Researcher: The target is a bacterial VRR-NUC domain-containing protein, or possibly one domain of it: MSSTPEGKVKKDIKKLLDEAGFWRAGAKQPDIPVAGSYYMPVQNGMGVIGIPDFVGVAWGGRRFDIEAKAPGEAPTPNQLKRHEEIVAAGGIVLVVDDVSKLAEFFNDHPPNEPWEPPCR

The starting binder is a nanobody, numbered sequentially along its chain: QVQLVESGGGLVQAGGSLRLSCAASGFIIEKFANYWYRQAPGKEREWVAAISARGDKTEYADSVKGRFTISRDNAKNTVYLQMNSLKPEDTAVYYCYVPAFFGYWGQGTQVTVSA

Predicted structure:
Amino acid sequence: MSSTPEGKVKKDIKKLLDEAGFWRAGAKQPDIPVAGSYYMPVQNGMGVIGIPDFVGVAWGGRRFDIEAKAPGEAPTPNQLKRHEEIVAAGGIVLVVDDVSKLAEFFNDHPPNEPWEPPCR
Amino acid sequence: QVQLVESGGGLVQAGGSLRLSCAASGFIIEKFANYWYRQAPGKEREWVAAISARGDKTEYADSVKGRFTISRDNAKNTVYLQMNSLKPEDTAVYYCYVPAFFGYWGQGTQVTVSA
């Protein structure tokens, strides 16, 4: 069975994170300097609806979340609510529908260095 | 400072057209998907249109398909919404949304469509 377009993006994001030195929860330590950490919340019917696909820490201790979407798809209303909660607490959220743009983002803002996104 | 500034709203008769603009400063919108949302009085904010981060794919809510067109000019750091065949039910405040680091929303621009 073919994967969904969103599923493809999600797999690509995971690959990028692993290759960039993010330490995935429960995995062995990366062979390159650790860029950050992450885990992927498991959907088992007991979690909060709309939680982003990736949750982690980078940029000197900053919480980040990544929401994978098929190209051009918008976050659902529940996802937007979760994004608002995360941002209100000082975390960042990235909605990613193209993994190459996430790679560019990491080049511009290396995850292993402290960084403060511009405030609104 | 990050700013998203919408413009182009106004009062228009049913069947008319408007072009909304959302000019961004303080970050590069080309790296992110861009969206238009709208909110009518007493209603939840609803999604209207999207353009992918790559810029090669657009999506629309069923209620606006065939009438609205989202586009982006990366050189001007601006996203647009061309709204044709406007109906009274399109009356709302229209918001630009770029889900970058903090999820940036514009201040909104009012669109009022009279019968």
């Amino acid at each position: 069975m073919s994967s969904t377009p969103e599923g493809k993006v999600k797999k690509d994001i995971k690959k990028l994170l692993d290759e960039a030195g993010f330490w995935r929860a429960g995995a062995k330590q990366p062979d390159i300097p650790v860029a950050g950490s992450y885990y992927m919340p498991v959907q088992n019917g007991m979690g909060v609806i709309g939680i982003p696909d990736f949750v982690g820490v980078a940029w000197g201790g900053r919480r980040f979340d990544i929401e994978a979407k098929a190209p051009g798809e918008a976050p659902t209303p529940n996802q937007l609510k979760r994004h608002e909660e995360i941002v209100a607490a000082g975390g960042i959220v990235l909605v990613v529908d193209d993994v190459s743009k996430l790679a560019e983002f990491f080049n511009d803002h290396p995850p292993n260095e402290p960084w403060e996104p511009p405030c609104r | 400072q990050v700013q998203l500034v919408e413009s182009g709203g106004g009062l228009v008769q049913a069947g008319g057209s408007l072009r909304l603009s959302c000019a961004a400063s303080g970050f590069i919108i080309e790296k992110f998907a861009n969206y238009w949302y709208r909110q009518a009085p007493g209603k939840e904010r609803e999604w209207v249109a999207a353009i992918s981060a790559r810029g090669d794919k657009t999506e629309y809510a069923d209620s606006v398909k065939g009438r609205f067109t989202i586009s982006r000019d990366n050189a001007k750091n601006t996203v647009y919404l061309q709204m044709n065949s406007l109906k009274p039910e399109d009356t709302a405040v229209y918001y630009c949304y770029v889900p970058a680091f903090f999820g940036y929303w514009g201040q909104g621009t009012q669109v009022t469509v009279s019968a």

Where do they meet?

Modeller: The binder's CDR3 lies against a target strand, Ile92 to Val96, and nearby hydrophobic residues including Phe105, Trp115, Pro117 and Pro118. CDR2 and the binder's Tyr35 cover the target loop from Pro71 to Pro75. The binder's Lys31 pairs with the target's Glu104 and Asp108, and its Arg54 with the target's Asp98. All structures and outcomes here come from computer predictions, not measurements. Each trial is compared with the best design so far, the parent sequence.

Researcher: Would K31R+K57R+P99T tighten or loosen the grip on the target?

Modeller: Tighten it greatly, by prediction, and this becomes the parent sequence. The binder's Arg31 keeps both salt bridges and adds packing against the target's Glu104 and Phe105, despite nearing the positive Lys101. In CDR3, Thr99 trades proline's packing on the target's Val95 for a hydrogen bond to the Val93 backbone. Binder residue 57 only grazes the target's Pro71 now, so the other two mutations seem likelier contributors, though neither is isolated.

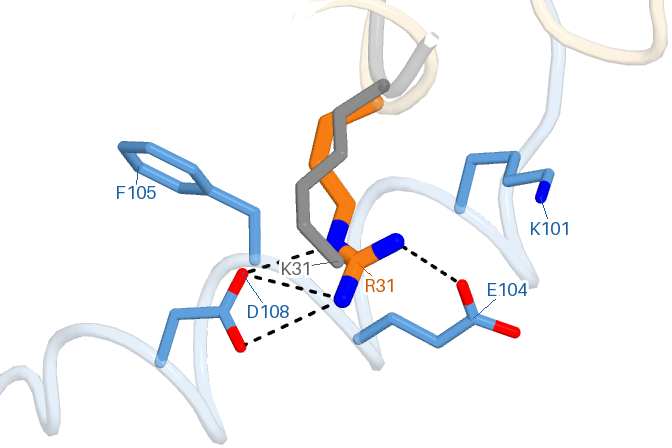
K31R beside the target's Lys101, Glu104, Phe105 and Asp108, with the old side chain gray, the new one orange and target residues blue. The close-ups each come from a single predicted structure, whose polar contacts are dashed; the text counts only contacts that most of the models share.

Researcher: What does Y35S+S52T+R54Y do to the binder's affinity?

Modeller: It lowers predicted affinity sharply, and no reliable binding arrangement emerges. In the parent, Tyr35 hydrogen-bonds to the target's Glu73 backbone and rests on Ala74, Pro75 and Val95, a span serine is probably too short to cover. The binder also gives up Arg54's salt bridge and alters Ser52, which lies against the target's Pro71.

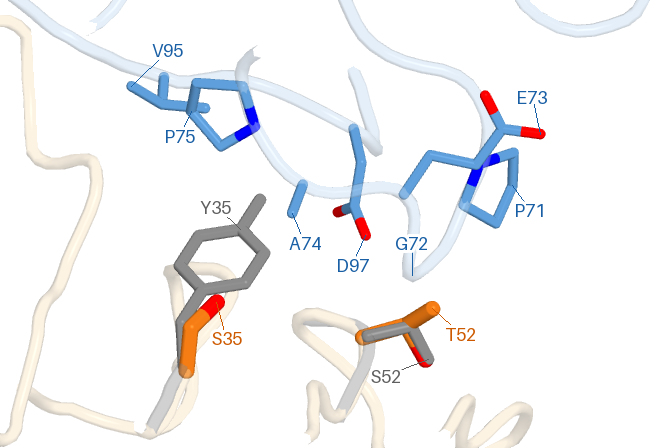
Y35S and S52T laid onto the parent's pose, with the target's Pro71 to Pro75, Val95 and Asp97.

Researcher: What is the expected outcome of T99G+F101Y+F102L?

Modeller: Likely improved binding, and these mutations carry forward. The binder's Gly99 bonds backbone to backbone with the target's Val95, and Tyr101 does so with Val93 while its ring stays among Ile92, Phe105 and Trp115. Leu102 makes lighter contact than the phenylalanine did. Closer pairing of CDR3 with the target strand may explain the gain.

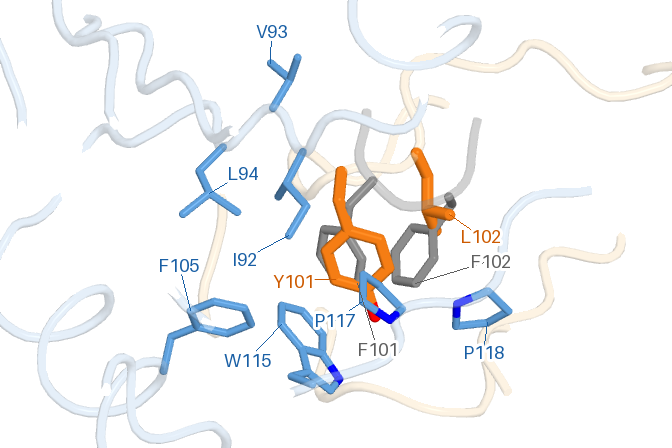
F101Y and F102L among the target's Ile92, Val93, Leu94, Phe105, Trp115, Pro117 and Pro118.

Researcher: How does Y35K+Y97V+G103F fare against the target?

Modeller: Far worse in the prediction, with no dependable pose. The binder loses Tyr35 from the target loop, along with Tyr97, which lies against the target's Pro75 and Leu80 and hydrogen-bonds to His83. Phenylalanine may also crowd the spot where Gly103 skims the target's Val87. Any of these could be responsible.

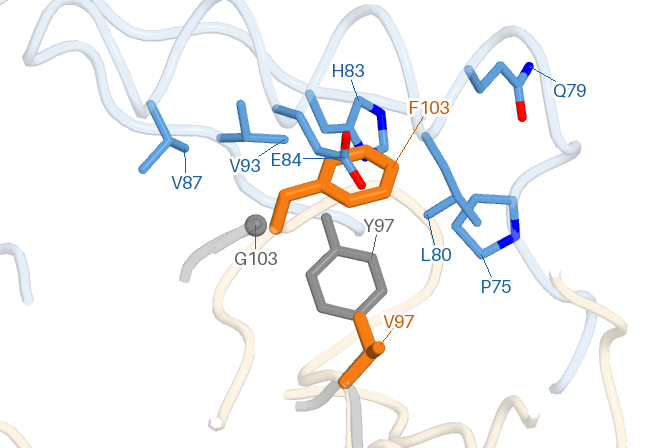
G103F and Y97V laid onto the parent's pose, near the target's Pro75, Leu80, His83 and Val87.

Researcher: Weaker or stronger: the binder with F32Y+R57S+A100L?

Modeller: Weaker, as modelled. The binder's Phe32 sits against the target's Leu94, Val96 and Phe105, whereas Tyr32 only brushes Phe105, perhaps because its hydroxyl suits that oily patch poorly. Leu100 reaches the target's Leu94 and Phe105 instead, and may compete for the space. Ser57 rests on the target's Pro71, while the binder's Glu30 loses a salt bridge to the target's Lys101.

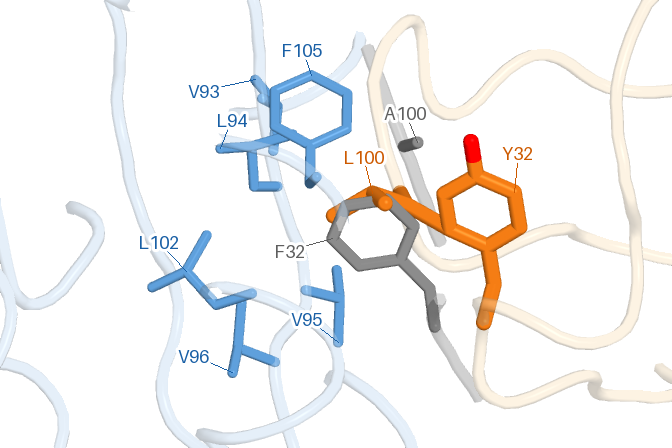
A100L and F32Y beside the target's Val93 to Val96 and Phe105.

Researcher: After F32W+A50S+G103S, how well does it bind?

Modeller: Probably better than before, making this the parent sequence. The binder's Trp32 covers the target's Leu94 and Phe105 with a broader ring, though it leaves Val96. Ser50 in CDR2 adds a hydrogen bond to the target's Gly72 backbone, and Ser103 makes only faint contacts. The ring and the new bond are both plausible contributors. The binder's Glu30 loses its salt bridge here too, so that pairing seems dispensable.

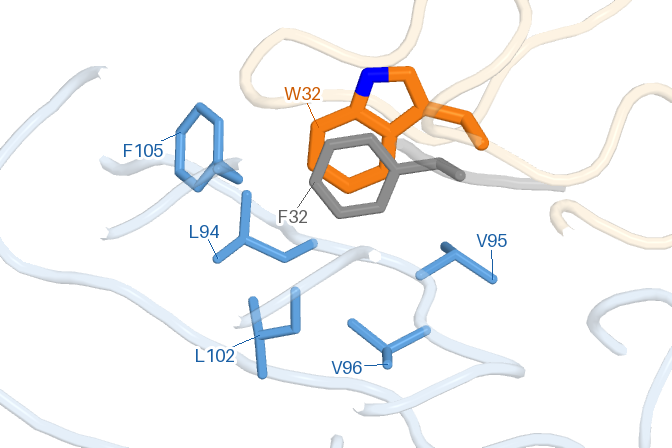
F32W beside the target's Leu94, Val95, Val96 and Phe105.

Researcher: Would Y35E+R54Y+L102A tighten or loosen the grip?

Modeller: Loosen it severely, by prediction, leaving no trustworthy pose. Glutamate puts a charge where the binder's Tyr35 ring meets the target's Ala74 and Pro75. Tyr54 cannot form a salt bridge with the target's Asp98, and Ala102 probably falls short of the target's Val87 and Pro117, which leucine reaches.

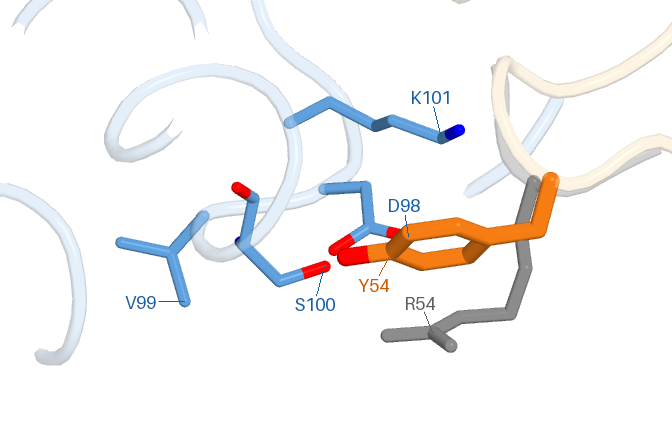
R54Y laid onto the parent's pose, near the target's Asp98, Ser100 and Lys101.

Researcher: What does A53N+Y97R+L102R do to affinity?

Modeller: Predicted affinity falls steeply, again without a credible pose. Arginines replace the binder's Tyr97, which rests on the target's Leu80, and Leu102, which rests on Val87 and Pro117. Charges are likely unwelcome on those nonpolar surfaces. Asparagine also adds bulk where the binder's Ala53 backbone bonds to the target's Asp97.

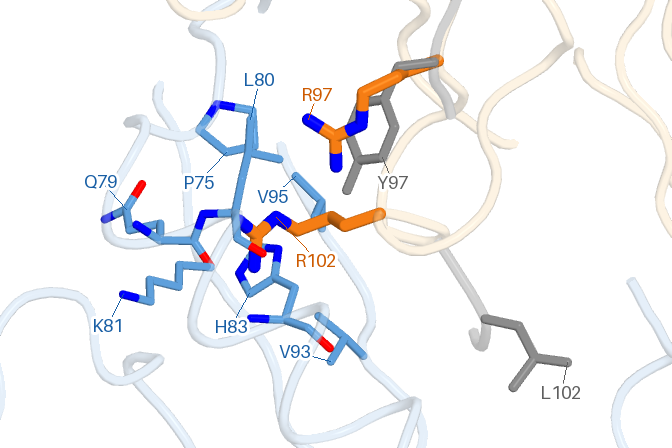
L102R and Y97R laid onto the parent's pose, near the target's Pro75, Leu80, His83 and Val93.

Researcher: What is the expected outcome of R31K+W32F+R54S?

Modeller: Binding is likely much impaired. The clearest loss is the salt bridge to the target's Asp98, which the binder's Ser54 hardly reaches. Lys31 keeps its salt bridges, and Phe32 still lies on the target's Leu94 and Phe105, so the contacts only partly explain so large a drop.

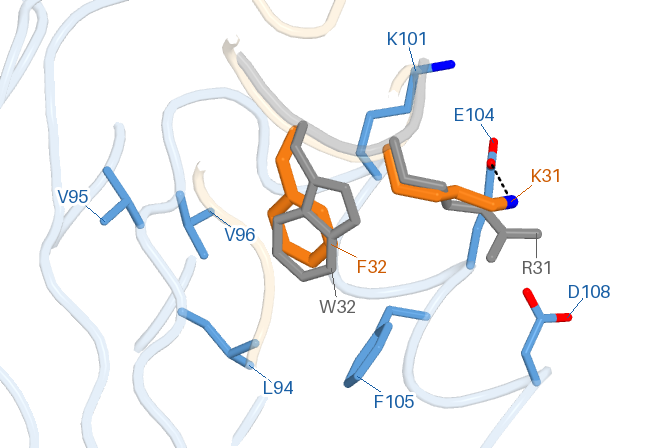
R31K and W32F beside the target's Leu94, Val96, Glu104, Phe105 and Asp108.

Researcher: How does R54S+R57S+G99E fare?

Modeller: Worse, in the prediction. Ser54 again forfeits the salt bridge, while Ser57 stays against the target's Pro71. The binder's Glu99 gains a hydrogen bond to the target's His83 but loses glycine's backbone pairing with Val95. The binder's Tyr37 and Trp105 also let go of the target's Pro75 and Leu80 respectively, suggesting that the added side chain unsettles its surroundings.

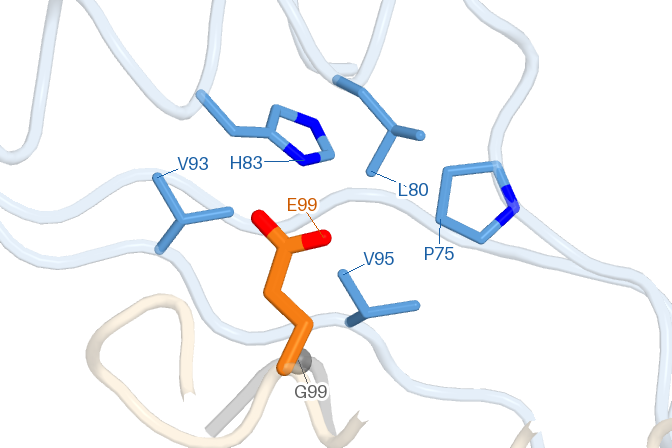
G99E among the target's Pro75, Leu80, His83, Val93 and Val95.

Researcher: Weaker or stronger with G26W+W32S+R54Q?

Modeller: Much weaker, as modelled. The binder's Ser32 leaves the target's Leu94 and Phe105 and just skims Val95. Gln54 keeps a hydrogen bond to the target's Asp98 without the charge pairing. Trp26 in CDR1 gains packing on the target's Pro118, but that peripheral contact apparently cannot offset the losses.

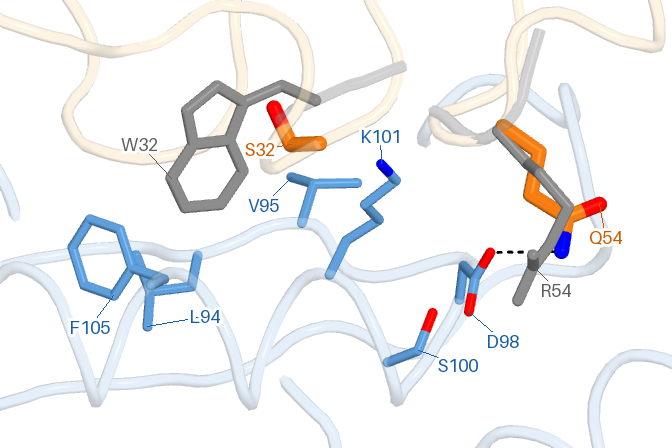
R54Q and W32S near the target's Leu94, Val95, Asp98 and Phe105.

Researcher: After I29L, how well does it bind?

Modeller: Probably better, and the mutation joins the parent sequence. Neither side chain at this CDR1 position touches the target consistently. Elsewhere, the binder's Leu102 gains a backbone hydrogen bond to the target's Arg120. An indirect effect on loop shape is possible, but the contacts don't establish it.

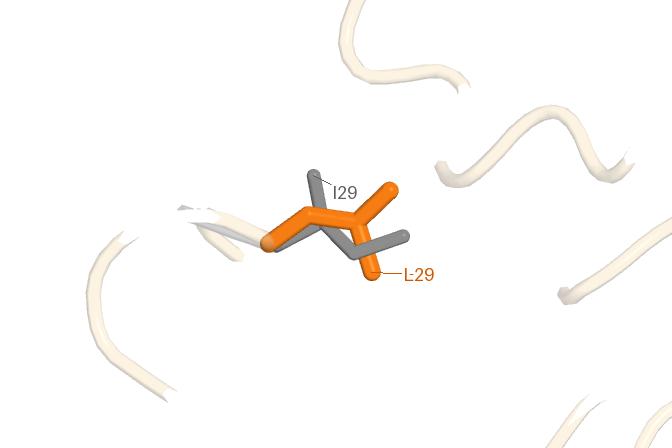
I29L, with no target residue close enough to be drawn.

Researcher: Would G26S+R31K+A100L tighten or loosen the grip?

Modeller: Loosen it greatly, by prediction. The binder's Lys31 keeps the salt bridge to the target's Asp108 but loses arginine's packing on Lys101, Glu104 and Phe105, so charge alone seems insufficient. Ser26 makes no lasting contact, and Leu100 adds little. Further along CDR3, Tyr101 leaves the target's Leu94, and Leu102 loses its hold on Pro117 and its bond to Arg120.

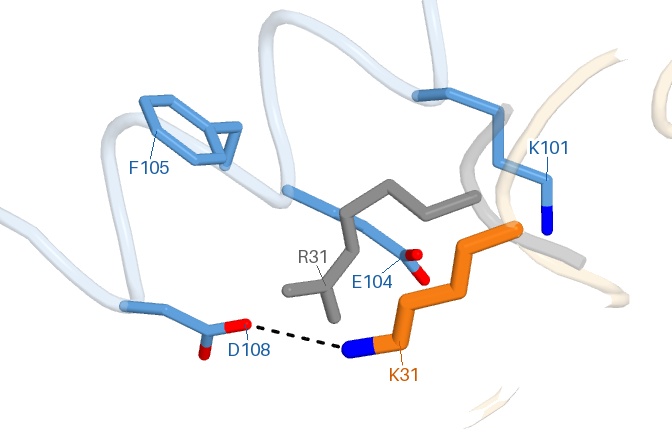
R31K beside the target's Lys101, Glu104, Phe105 and Asp108.

Researcher: What does R31S+W32F+L102V do to affinity?

Modeller: It lowers predicted affinity a great deal. The binder's Ser31 loses both the salt bridge and the packing on the target helix. Val102 retains the target's Pro117 but no longer reaches Val87, Cys119 or Arg120, and the binder's Val2 loses its backbone bond to Cys119. Phe32 keeps tryptophan's partners, so the visible damage lies with the other shortened side chains.

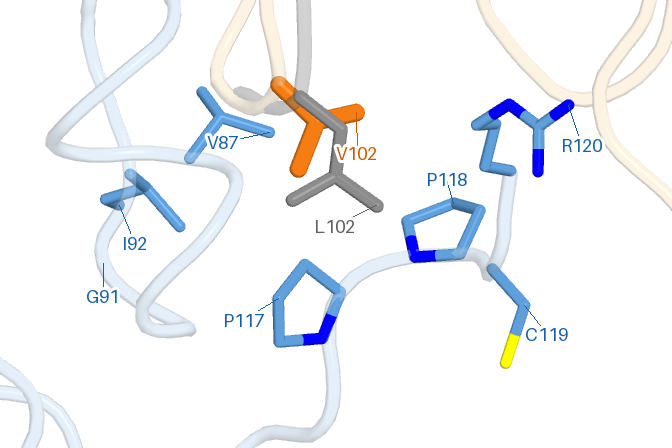
L102V near the target's Val87, Ile92 and Pro117 to Arg120.

Researcher: What is the expected outcome of E59N+Y101V+Y104M?

Modeller: Likely impaired binding. The binder's Val101 keeps the backbone pairing and touches the target's Ile92, Phe105 and Trp115, but misses Leu94, Pro117 and Pro118. Met104 loses tyrosine's hydrogen bond to the target's Pro118 backbone and its packing on Arg120. A new bond from Asn59 to the target's Gly72 backbone apparently doesn't compensate.

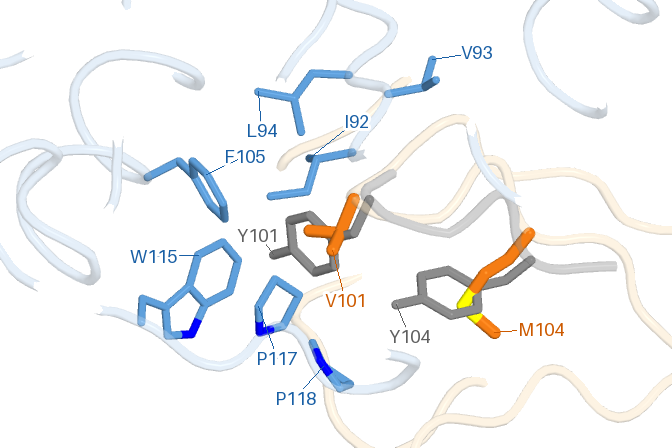
Y101V and Y104M near the target's Ile92, Leu94, Phe105, Trp115, Pro117 and Pro118.

Researcher: How does A53S+R54M+E59R fare?

Modeller: About equally in the prediction, so the parent sequence stays. The binder's Met54 loses the salt bridge but lies along the target's Asp98 and Lys101. Ser53 adds a hydrogen bond to the target's Asp97, and Arg59 one to the Pro71 backbone. The salt bridge therefore looks replaceable, at least when other CDR2 contacts arrive with the change.

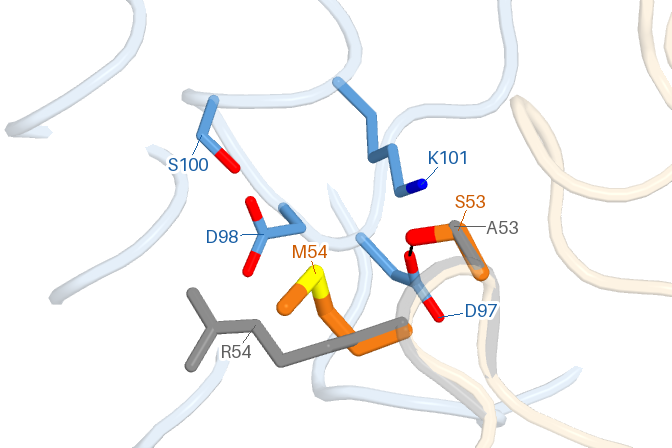
A53S and R54M beside the target's Asp97, Asp98, Ser100 and Lys101.

Researcher: Weaker or stronger with R31Y+Y101D+Y104Q?

Modeller: Weaker, as modelled. The binder's Asp101 loses both the hydrophobic cluster and the backbone pairing with the target's Val93, as one might expect of a small charged residue there. Gln104 drops the bond to the target's Pro118 and only grazes Arg120. Tyr31 still lies on the target helix, with a hydrogen bond to Asp108 in place of the salt bridge.

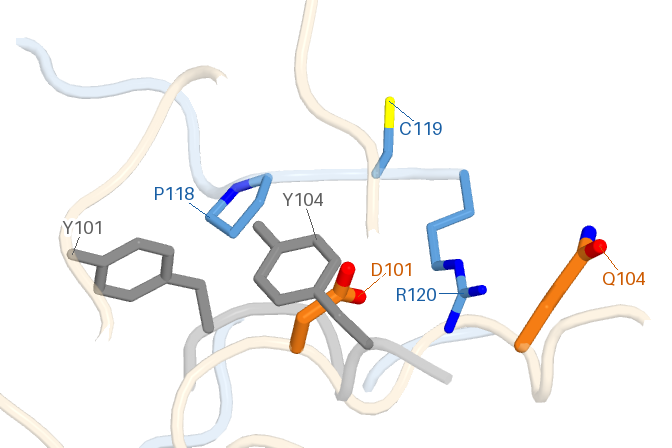
Y101D and Y104Q, with the old binder laid onto the new pose, near the target's Pro118, Cys119 and Arg120.

Researcher: After W32V, how well does it bind?

Modeller: Probably far less well. The binder's Val32 loses the target's Leu94 and Phe105 and only brushes Val95, much as serine did. This lone mutation ties the loss to position 32, and suggests that hydrophobicity without reach is not enough.

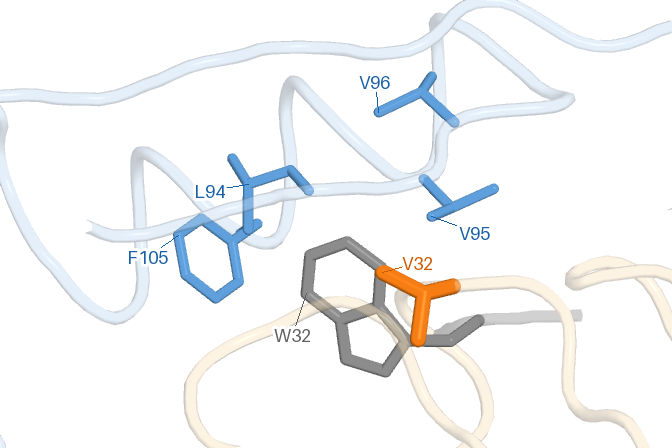
W32V beside the target's Leu94, Val95, Val96 and Phe105.

Researcher: Which design is best overall?

Modeller: The one carrying I29L+K31R+F32W+A50S+K57R+P99G+F101Y+F102L+G103S, predicted to bind far better than the start and with a confidently modelled interface: QVQLVESGGGLVQAGGSLRLSCAASGFILERWANYWYRQAPGKEREWVASISARGDRTEYADSVKGRFTISRDNAKNTVYLQMNSLKPEDTAVYYCYVGAYLSYWGQGTQVTVSA

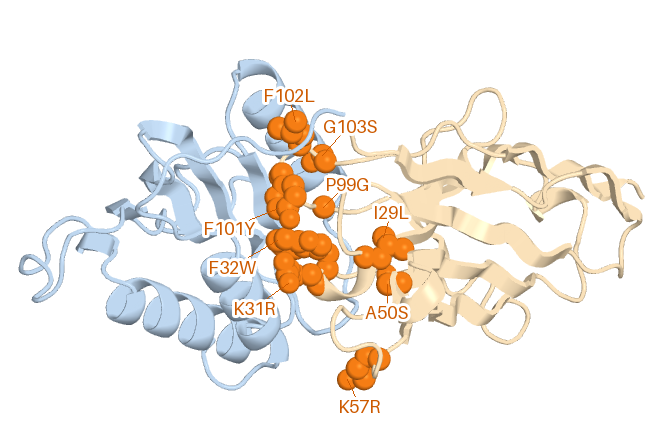
The final complex, with the target pale blue, the binder pale orange and side chains that differ from the start as orange spheres.

Researcher: What does this target want from a binder?

Modeller: The predictions favor large aromatics on its hydrophobic patch: tryptophan at binder position 32 over the target's Leu94 and Phe105, and tyrosine at 101 reaching Trp115 and the nearby prolines. They favor CDR3 backbone pairing with the target strand through Gly99 and Tyr101, with Leu102 and Tyr104 holding the target's tail. At binder position 31 they favor arginine, which offers both packing and a charge for the target's Asp108. Leucine at 29 is preferred for unclear reasons.

The binder's Tyr35 and Tyr97 look worth keeping, since every variant replacing either lacks a reliable pose. CDR2 seems more adaptable: Ser50 bonds to the target loop, and Arg54 suits the target's Asp98, though methionine is tolerated alongside other changes.

The predictions argue against small residues at binder position 32, charges on the nonpolar contacts at 35, 97, 101 and 102, and extra bulk at 99 or 100. Apart from the effects at 29 and 32, these preferences are inferred from mutations made in combination.